# Mutating a minibinder against a histidine triad nucleotide-binding protein

Target, a histidine triad nucleotide-binding protein from Alphaproteobacteria: MYNSDNVFAKILGGQIPCKQVYSNEYALAFCDVNPRAKTHVLVIPRGAYTDIYDFTANAPAELQRGFWDAVRATVDTLGLNGNFRVVANTGAGAGQSVFHFHLHIMSDERFKTDF

Starting minibinder, 80 residues: MKKYKLKISLEDFLKIMKKAQEEAGEEKEDGLNTETVYAMLELLDEHKSPGFDMKEAMNDPDMIPAEFLKEQLKELKENQ

Folding the sequences together gives this model.
Amino acid sequence: MYNSDNVFAKILGGQIPCKQVYSNEYALAFCDVNPRAKTHVLVIPRGAYTDIYDFTANAPAELQRGFWDAVRATVDTLGLNGNFRVVANTGAGAGQSVFHFHLHIMSDERFKTDF
Amino acid sequence: MKKYKLKISLEDFLKIMKKAQEEAGEEKEDGLNTETVYAMLELLDEHKSPGFDMKEAMNDPDMIPAEFLKEQLKELKENQ
């Protein structure tokens, strides 16, 4: 169940500032406050979805398309030259700490881990 | 270089950090997950410490909040 008091909902509502990278009608991209790679940006939809499972099931097609357009635009804005990782964590056990659906866009000269 | 410097005691900083970690569900002693960092920044902004402005900090491309918080903790411990 979505809790509207989470920090990403507050960012979308203008209550908390963020280091914005990209914005469109459907999504907002901003720098992670604790980056885990040379580039670490989050992309969130402008809608109340807890995780990727909720978003893919319940978001309207236009919102889902606009969200992925924003992911692409964010990569272009960051100039990542085809070297980036996109990660979605679902659930606390998988490392999700904010229960507003978000993707991590990460890039580094060389990642220490692979899959 | 450092245009943000907290004017806060080590004791008050540690209380803020512990409160933020509890609100964020952070279990590691020195953990700074995303919610913890935001909670700390909000609490520090509410503390009205001269020399820290959350809006200005978030607009500064050289400011990395988690690194700032770690550096401030280190400096406060060194100056106790």
């Amino acid at each position: 169940m979505y809790n509207s008091d989470n920090v990403f909902a507050k960012i979308l509502g203008g209550q908390i500032p963020c280091k914005q990278v990209y914005s469109n009608e459907y999504a907002l991209a901003f720098c992670d406050v604790n980056p885990r790679a040379k580039t670490h940006v989050l992309v969130i939809p402008r809608g109340a979805y807890t995780d990727i499972y909720d978003f893919t099931a319940n978001a309207p097609a236009e919102l889902q398309r606009g969200f992925w357009d924003a992911v692409r635009a964010t990569v272009d804005t960051l100039g990542l030259n085809g070297n980036f990782r996109v990660v979605a964590n679902t659930g606390a056990g998988a490392g999700q700490s904010v229960f507003h659906f978000h993707l991590h866009i990460m890039s580094d000269e060389r990642f220490k881990t692979d899959f | 270089m450092k245009k943000y410097k907290l004017k806060i005691s080590l004791e008050d900083f540690l209380k803020i950090m512990k409160k933020a970690q509890e609100e964020a569900g952070e279990e590691k002693e020195d953990g700074l997950n995303t919610e913890t960092v935001y909670a700390m920044l909000e609490l520090l902004d509410e503390h009205k410490s001269p020399g820290f402005d959350m809006k200005e900090a978030m607009n500064d491309p050289d400011m990395i909040p988690a690194e700032f918080l770690k550096e401030q903790l280190k400096e406060l411990k060194e100056n106790q």

The target site is largely hydrophobic and mostly made of loops. It includes helical V7, F8 and I11, the stretches I16 to K19 and V33 to P35, and S97 and V98.

Binder helix 2 sets T34, E35, V37, Y38 and E42 against this surface. From helix 3, M54 and M58 cover target P17, and the following loop makes backbone hydrogen bonds to target K19. Binder I64, P65 and A66 lie along target V33 to P35. Every complex here is modeled, and every binding outcome is a prediction drawn from those models, with nothing measured.

## 1. E42→V + M54→V + P65→V

Predicted binding is weaker than for the starting design, which remains the working design. Binder E42, M54 and P65 originally rest on target I16, P17 and V33, respectively. The variant cannot be placed reliably on the target, so its contacts are unknown and no single valine can be blamed.

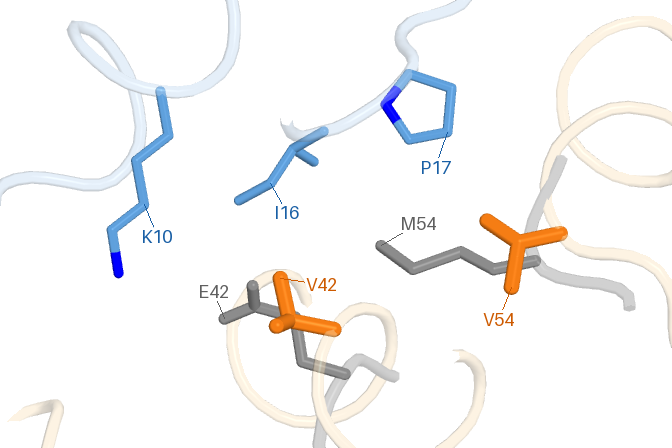
E42→V and M54→V near target K10, I16 and P17, with old side chains gray, new ones orange and target residues blue. Throughout, dashed lines are the polar contacts of just the one model drawn; only those that persist from model to model count as bonds in the text.

## 2. V37→L

This variant is more likely to bind, by the model, and becomes the working design. Valine touches only target V33, whereas the longer leucine also reaches target N34. Binder E35 gains packing on target V7 and loses it on S97, while binder L32 and M58 give up backbone hydrogen bonds to target N34 and K19. The added packing may outweigh those losses.

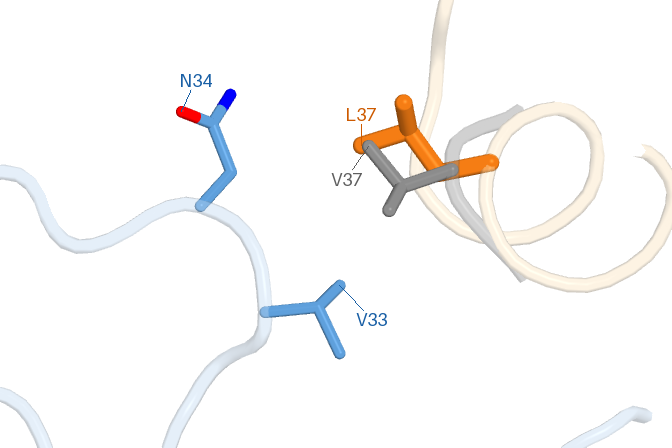
V37→L beside target V33 and N34.

## 3. E35→Q + N59→K + P65→V

Predicted binding is much weaker, and the variant is set aside. In the working design, E35 hydrogen-bonds to the backbone of target V7 and lies against V7 and V98. Binder P65 meets target V33, while N59 has no lasting contact. No dependable complex emerges. Losing proline's rigidity at the start of helix 4 could matter, but it is not tested alone.

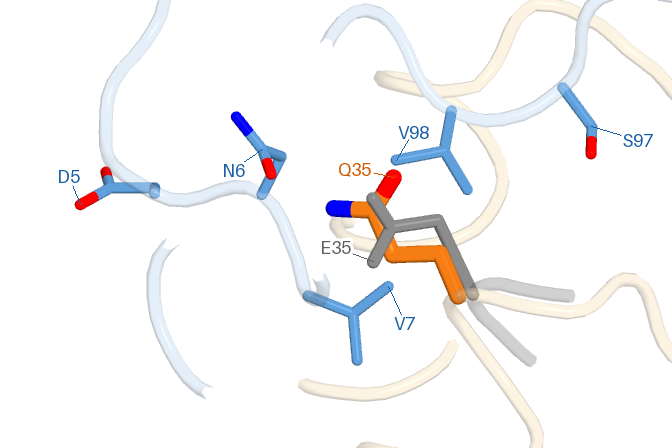
E35→Q among target D5, N6, V7, S97 and V98.

## 4. T34→L + E35→F + M58→D

The model rates this variant far less likely to bind, and its position on the target is uncertain. Binder T34 and E35 become bulkier where they met target V7, F8 and V98. Aspartate puts a short, charged group where binder M58 covered target P17 and C18. Crowding and a buried charge are both plausible causes.

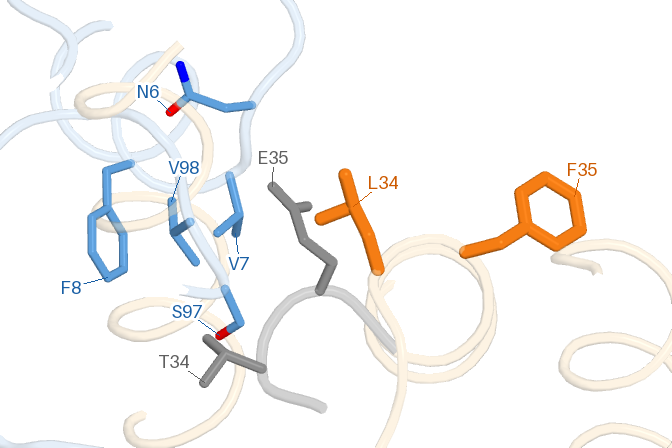
E35→F and T34→L, overlaid on the earlier design's pose, near target V7, F8 and V98.

## 5. L37→H + M58→V + P65→S

Binding is predicted to be much weaker, so the working design stands. Polar side chains replace binder L37 and P65, both neighbors of target V33, and valine has less reach than M58 toward target P17 and C18. Hydrophobic coverage probably shrinks, though there is no trustworthy structure to check.

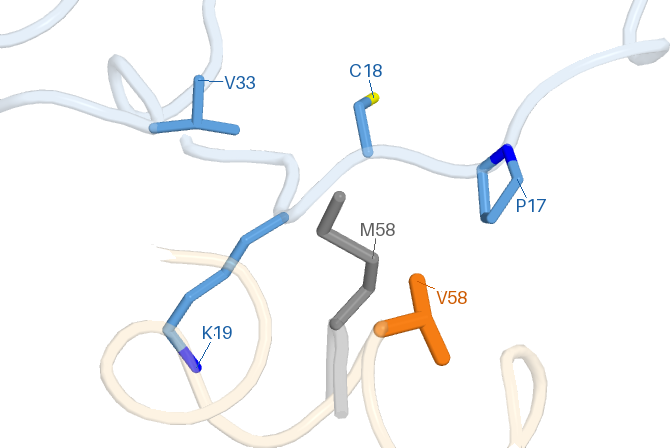
M58→V with target P17, C18, K19 and V33.

## 6. E35→N + L37→K + A66→V

These mutations make binding far less likely, by the model, and leave the binder's placement unresolved. Asparagine may be too short to keep E35's hydrogen bond to target V7, and lysine brings a charge beside target V33. Binder A66 pairs backbone to backbone with that same valine, a close approach that a branched side chain could disturb.

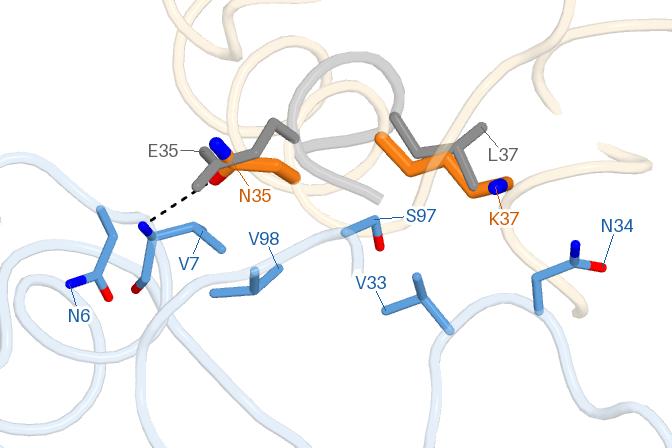
E35→N and L37→K near target V7, V33, N34 and V98.

## 7. L37→Y + M58→D + P65→V

Predicted binding falls sharply, with no credible bound arrangement. Tyrosine needs more room than leucine against target V33 and N34, and aspartate again removes the nonpolar cover from target P17 and C18. M58→D and P65→V have each appeared in a weaker variant already, but only alongside other mutations.

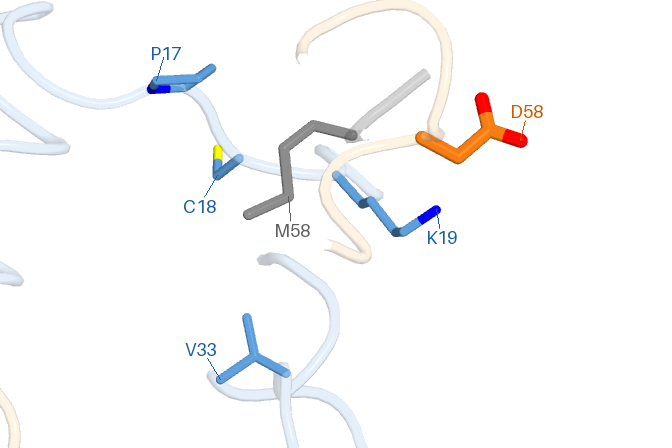
M58→D, superposed on the earlier design's pose, with target P17, C18, K19 and V33.

## 8. L14→K + Y38→F + I64→D

This combination is much less likely to bind, by the model, and its contacts cannot be read. Phenylalanine keeps the ring with which binder Y38 meets target V7, I11, I16 and V33, but drops the hydroxyl. Aspartate replaces the hydrophobic partner of target P35. Binder L14 has no consistent target contact, so lysine there might act through the binder's own fold. The three effects cannot be separated.

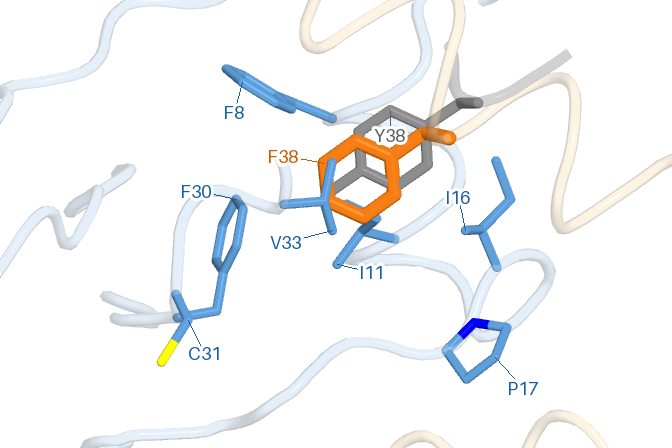
Y38→F among target F8, I11, I16 and V33.

## 9. E35→A + M58→R + A66→E

Much weaker predicted binding rules this variant out. Alanine cannot make E35's side-chain hydrogen bond to target V7. The other mutations put charges where binder M58 met target P17 and C18 and where A66 sat against target V33 and N34. Stripping water from those charges could be costly, although the modeled complex is too uncertain to show it.

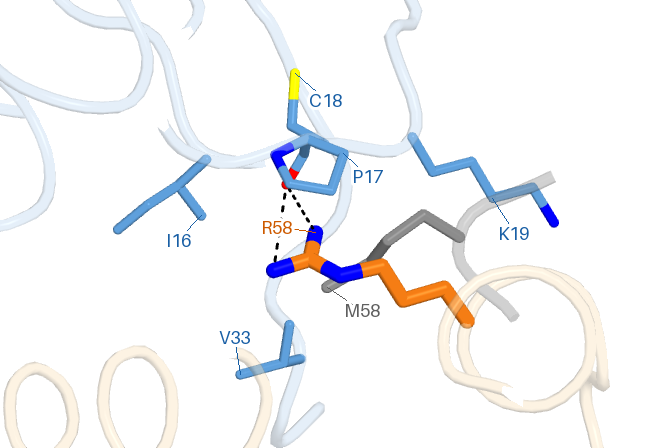
M58→R beside target I16, P17, C18 and K19.

## 10. M63→T

Predicted binding is weaker, and methionine stays. The backbone of binder M63 hydrogen-bonds to target K19, whereas threonine keeps no stable contact. Binder M58 also loses its packing on target C18. Because the lost bond comes from the backbone, the effect is probably indirect: threonine, which branches close to the main chain, may reshape the loop.

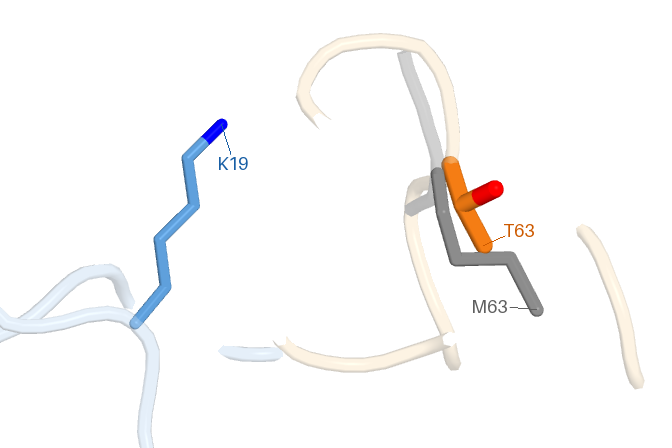
M63→T next to target K19.

## 11. L37→M + P65→L + A66→N

By the model, this variant is far less likely to bind. All three original binder residues touch target V33, and L37 and A66 also touch target N34. Changing them together may spoil the fit around that loop, but no reliable complex shows which change matters.

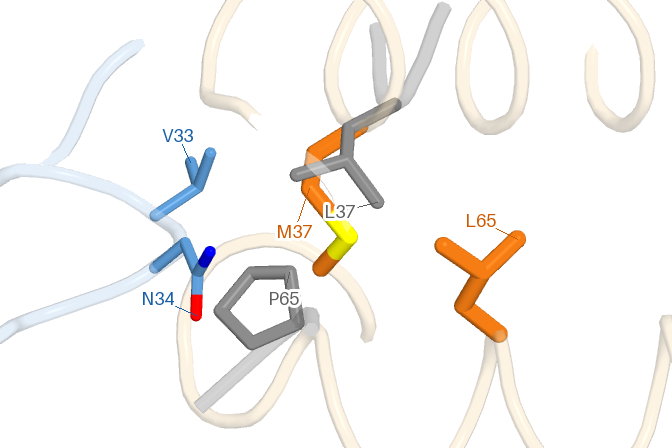
L37→M and P65→L around target V33 and N34.

## 12. L37→I + E42→M + N59→K

Predicted binding is stronger, and all three mutations enter the working design. Binder I37 still meets target V33 and N34, M42 still meets target I16, and K59 has no persistent contact. These unchanged partners do not explain the gain. Methionine may suit the hydrophobic I16 better than charged glutamate does, but its contribution is not isolated.

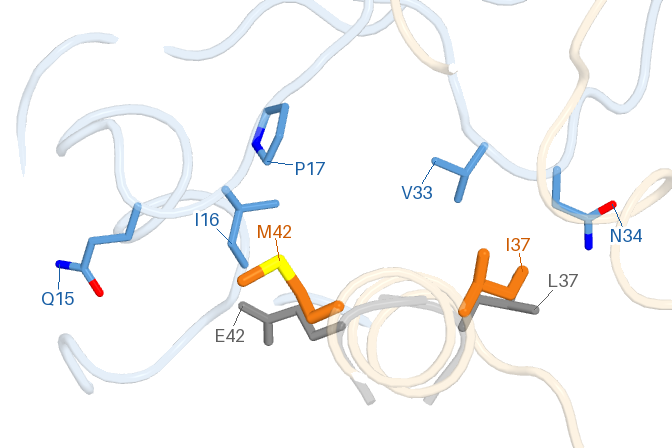
L37→I and E42→M with target I16, P17, V33 and N34.

## 13. M54→L

Predicted binding is essentially unchanged, and the working design keeps M54. Leucine rests on target P17 as methionine does, suggesting that either nonpolar side chain can cover the proline ring.

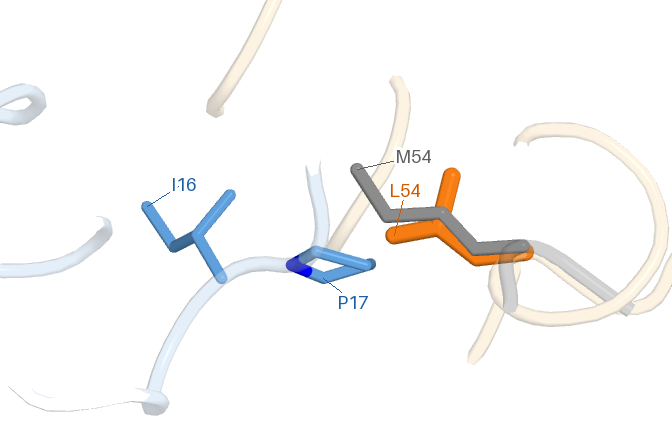
M54→L beside target I16 and P17.

## 14. E35→L + Y38→R + A57→I

The variant is far less likely to bind, by the model, which finds no convincing placement for it. In the working design, E35 lies against target V7, A57 only grazes target K19, and Y38 sits among target V7, I11, I16 and V33. A charge in that hydrophobic cluster is a natural suspect, though the other mutations may contribute.

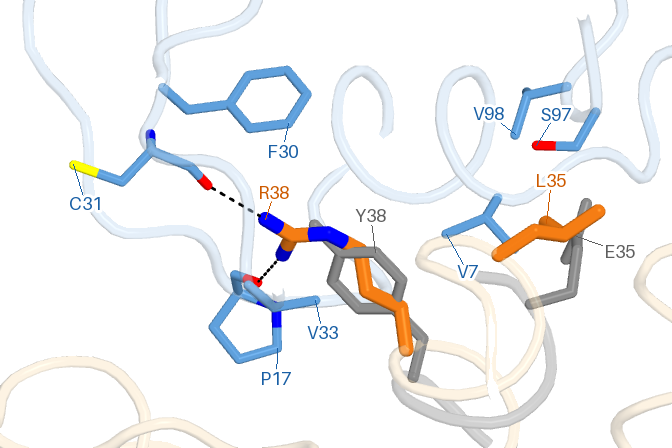
Y38→R and E35→L near target V7, P17, V33 and V98.

## 15. Y38→R

On its own, this mutation makes predicted binding much weaker, so Y38 stays. Arginine keeps target V7, reaches F8 and forms a salt bridge with D32, but leaves I11, I16 and V33. Its neighbors shift too. Binder T34 trades target V98 for packing and a hydrogen bond with N34, and binder E35 trades packing on target V7 for a hydrogen bond to S97. The new polar contacts apparently cannot replace an aromatic ring among hydrophobic side chains. This mutation could be enough to account for variant 14.

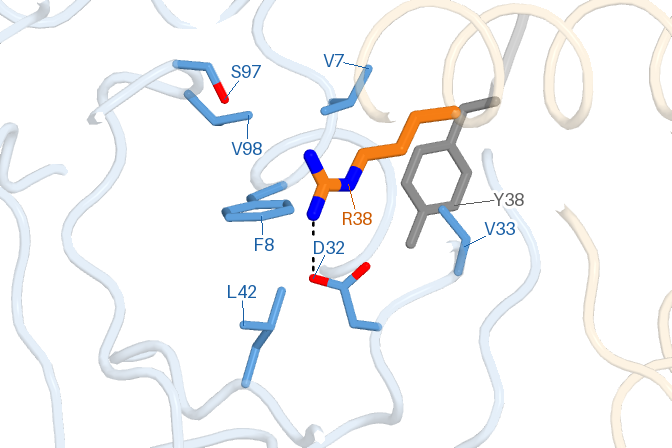
Y38→R among target V7, F8, D32 and V33.

## 16. K55→Y + I64→W + P65→M

Binding is predicted to be far weaker, and the complex is poorly defined. Binder K55 only brushes target P17, while I64 and P65 sit on target P35 and V33. Tryptophan and methionine may be too large for that close fit, or the backbone may need its proline. Either explanation remains tentative.

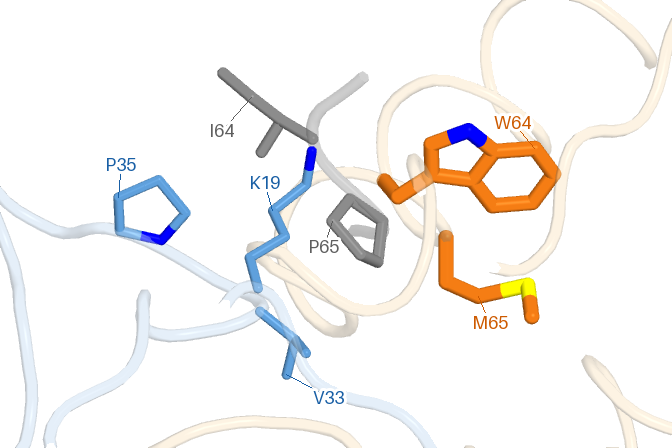
I64→W and P65→M, placed on the earlier design's pose, near target K19, V33 and P35.

## 17. M17→R + M54→V + M63→F

This variant is more likely to bind, by the model, and all three mutations are kept. Binder V54 holds the contact with target P17, and R17, like M17, makes no regular target contact. Unlike threonine, F63 preserves the backbone hydrogen bond to target K19, and binder P61 adds another. A better-arranged loop could explain the gain, though no single mutation can be credited. M54→V also appears in the weaker variant 1, a reminder that a poor combination says little about each member.

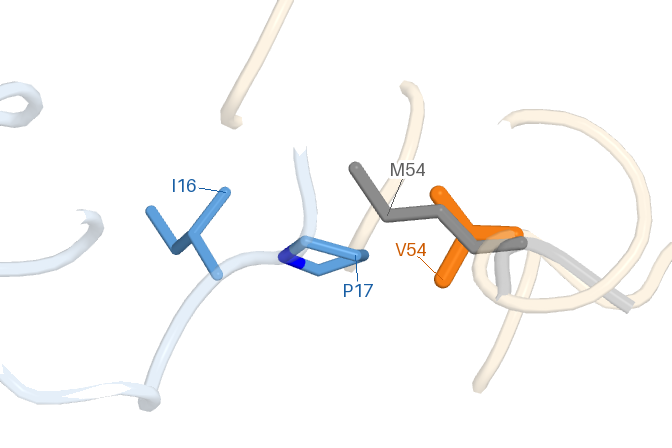
M54→V beside target I16 and P17.

## The final design and what the target favors

Variant 17 is the best overall, with much stronger predicted binding than the start. It carries M17→R + V37→I + E42→M + M54→V + N59→K + M63→F.

Final sequence: MKKYKLKISLEDFLKIRKKAQEEAGEEKEDGLNTETIYAMLMLLDEHKSPGFDVKEAMKDPDFIPAEFLKEQLKELKENQ

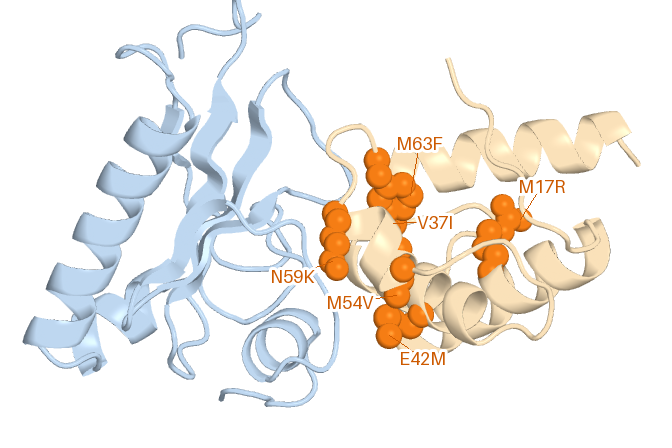
The final complex, with the target pale blue, the binder pale orange and side chains that differ from the start as orange spheres.

The predictions favor a hydrophobic face on binder helix 2, centered on Y38 against target V7, I11, I16 and V33. Binder position 37 suits leucine or isoleucine, which reach both target V33 and N34. In the best design, M42 covers target I16 and P17, while T34 and E35 meet target V98 and V7. On helix 3, position 54 accepts methionine, leucine or valine against target P17, and M58 spans target P17 to K19.

The models also favor a binder loop whose backbone, at positions 60, 61 and 63, hydrogen-bonds to target K19, with methionine or phenylalanine at 63. Beyond it, nonpolar I64, P65 and small A66 fit along target V33 to P35.

The clearest things to avoid, by the model, are arginine at binder position 38 and threonine at 63, each tested alone. Charges at 37, 58, 64 or 66 and replacements of E35 or P65 also accompany weaker predicted binding, but only in combinations, so those cautions are less certain.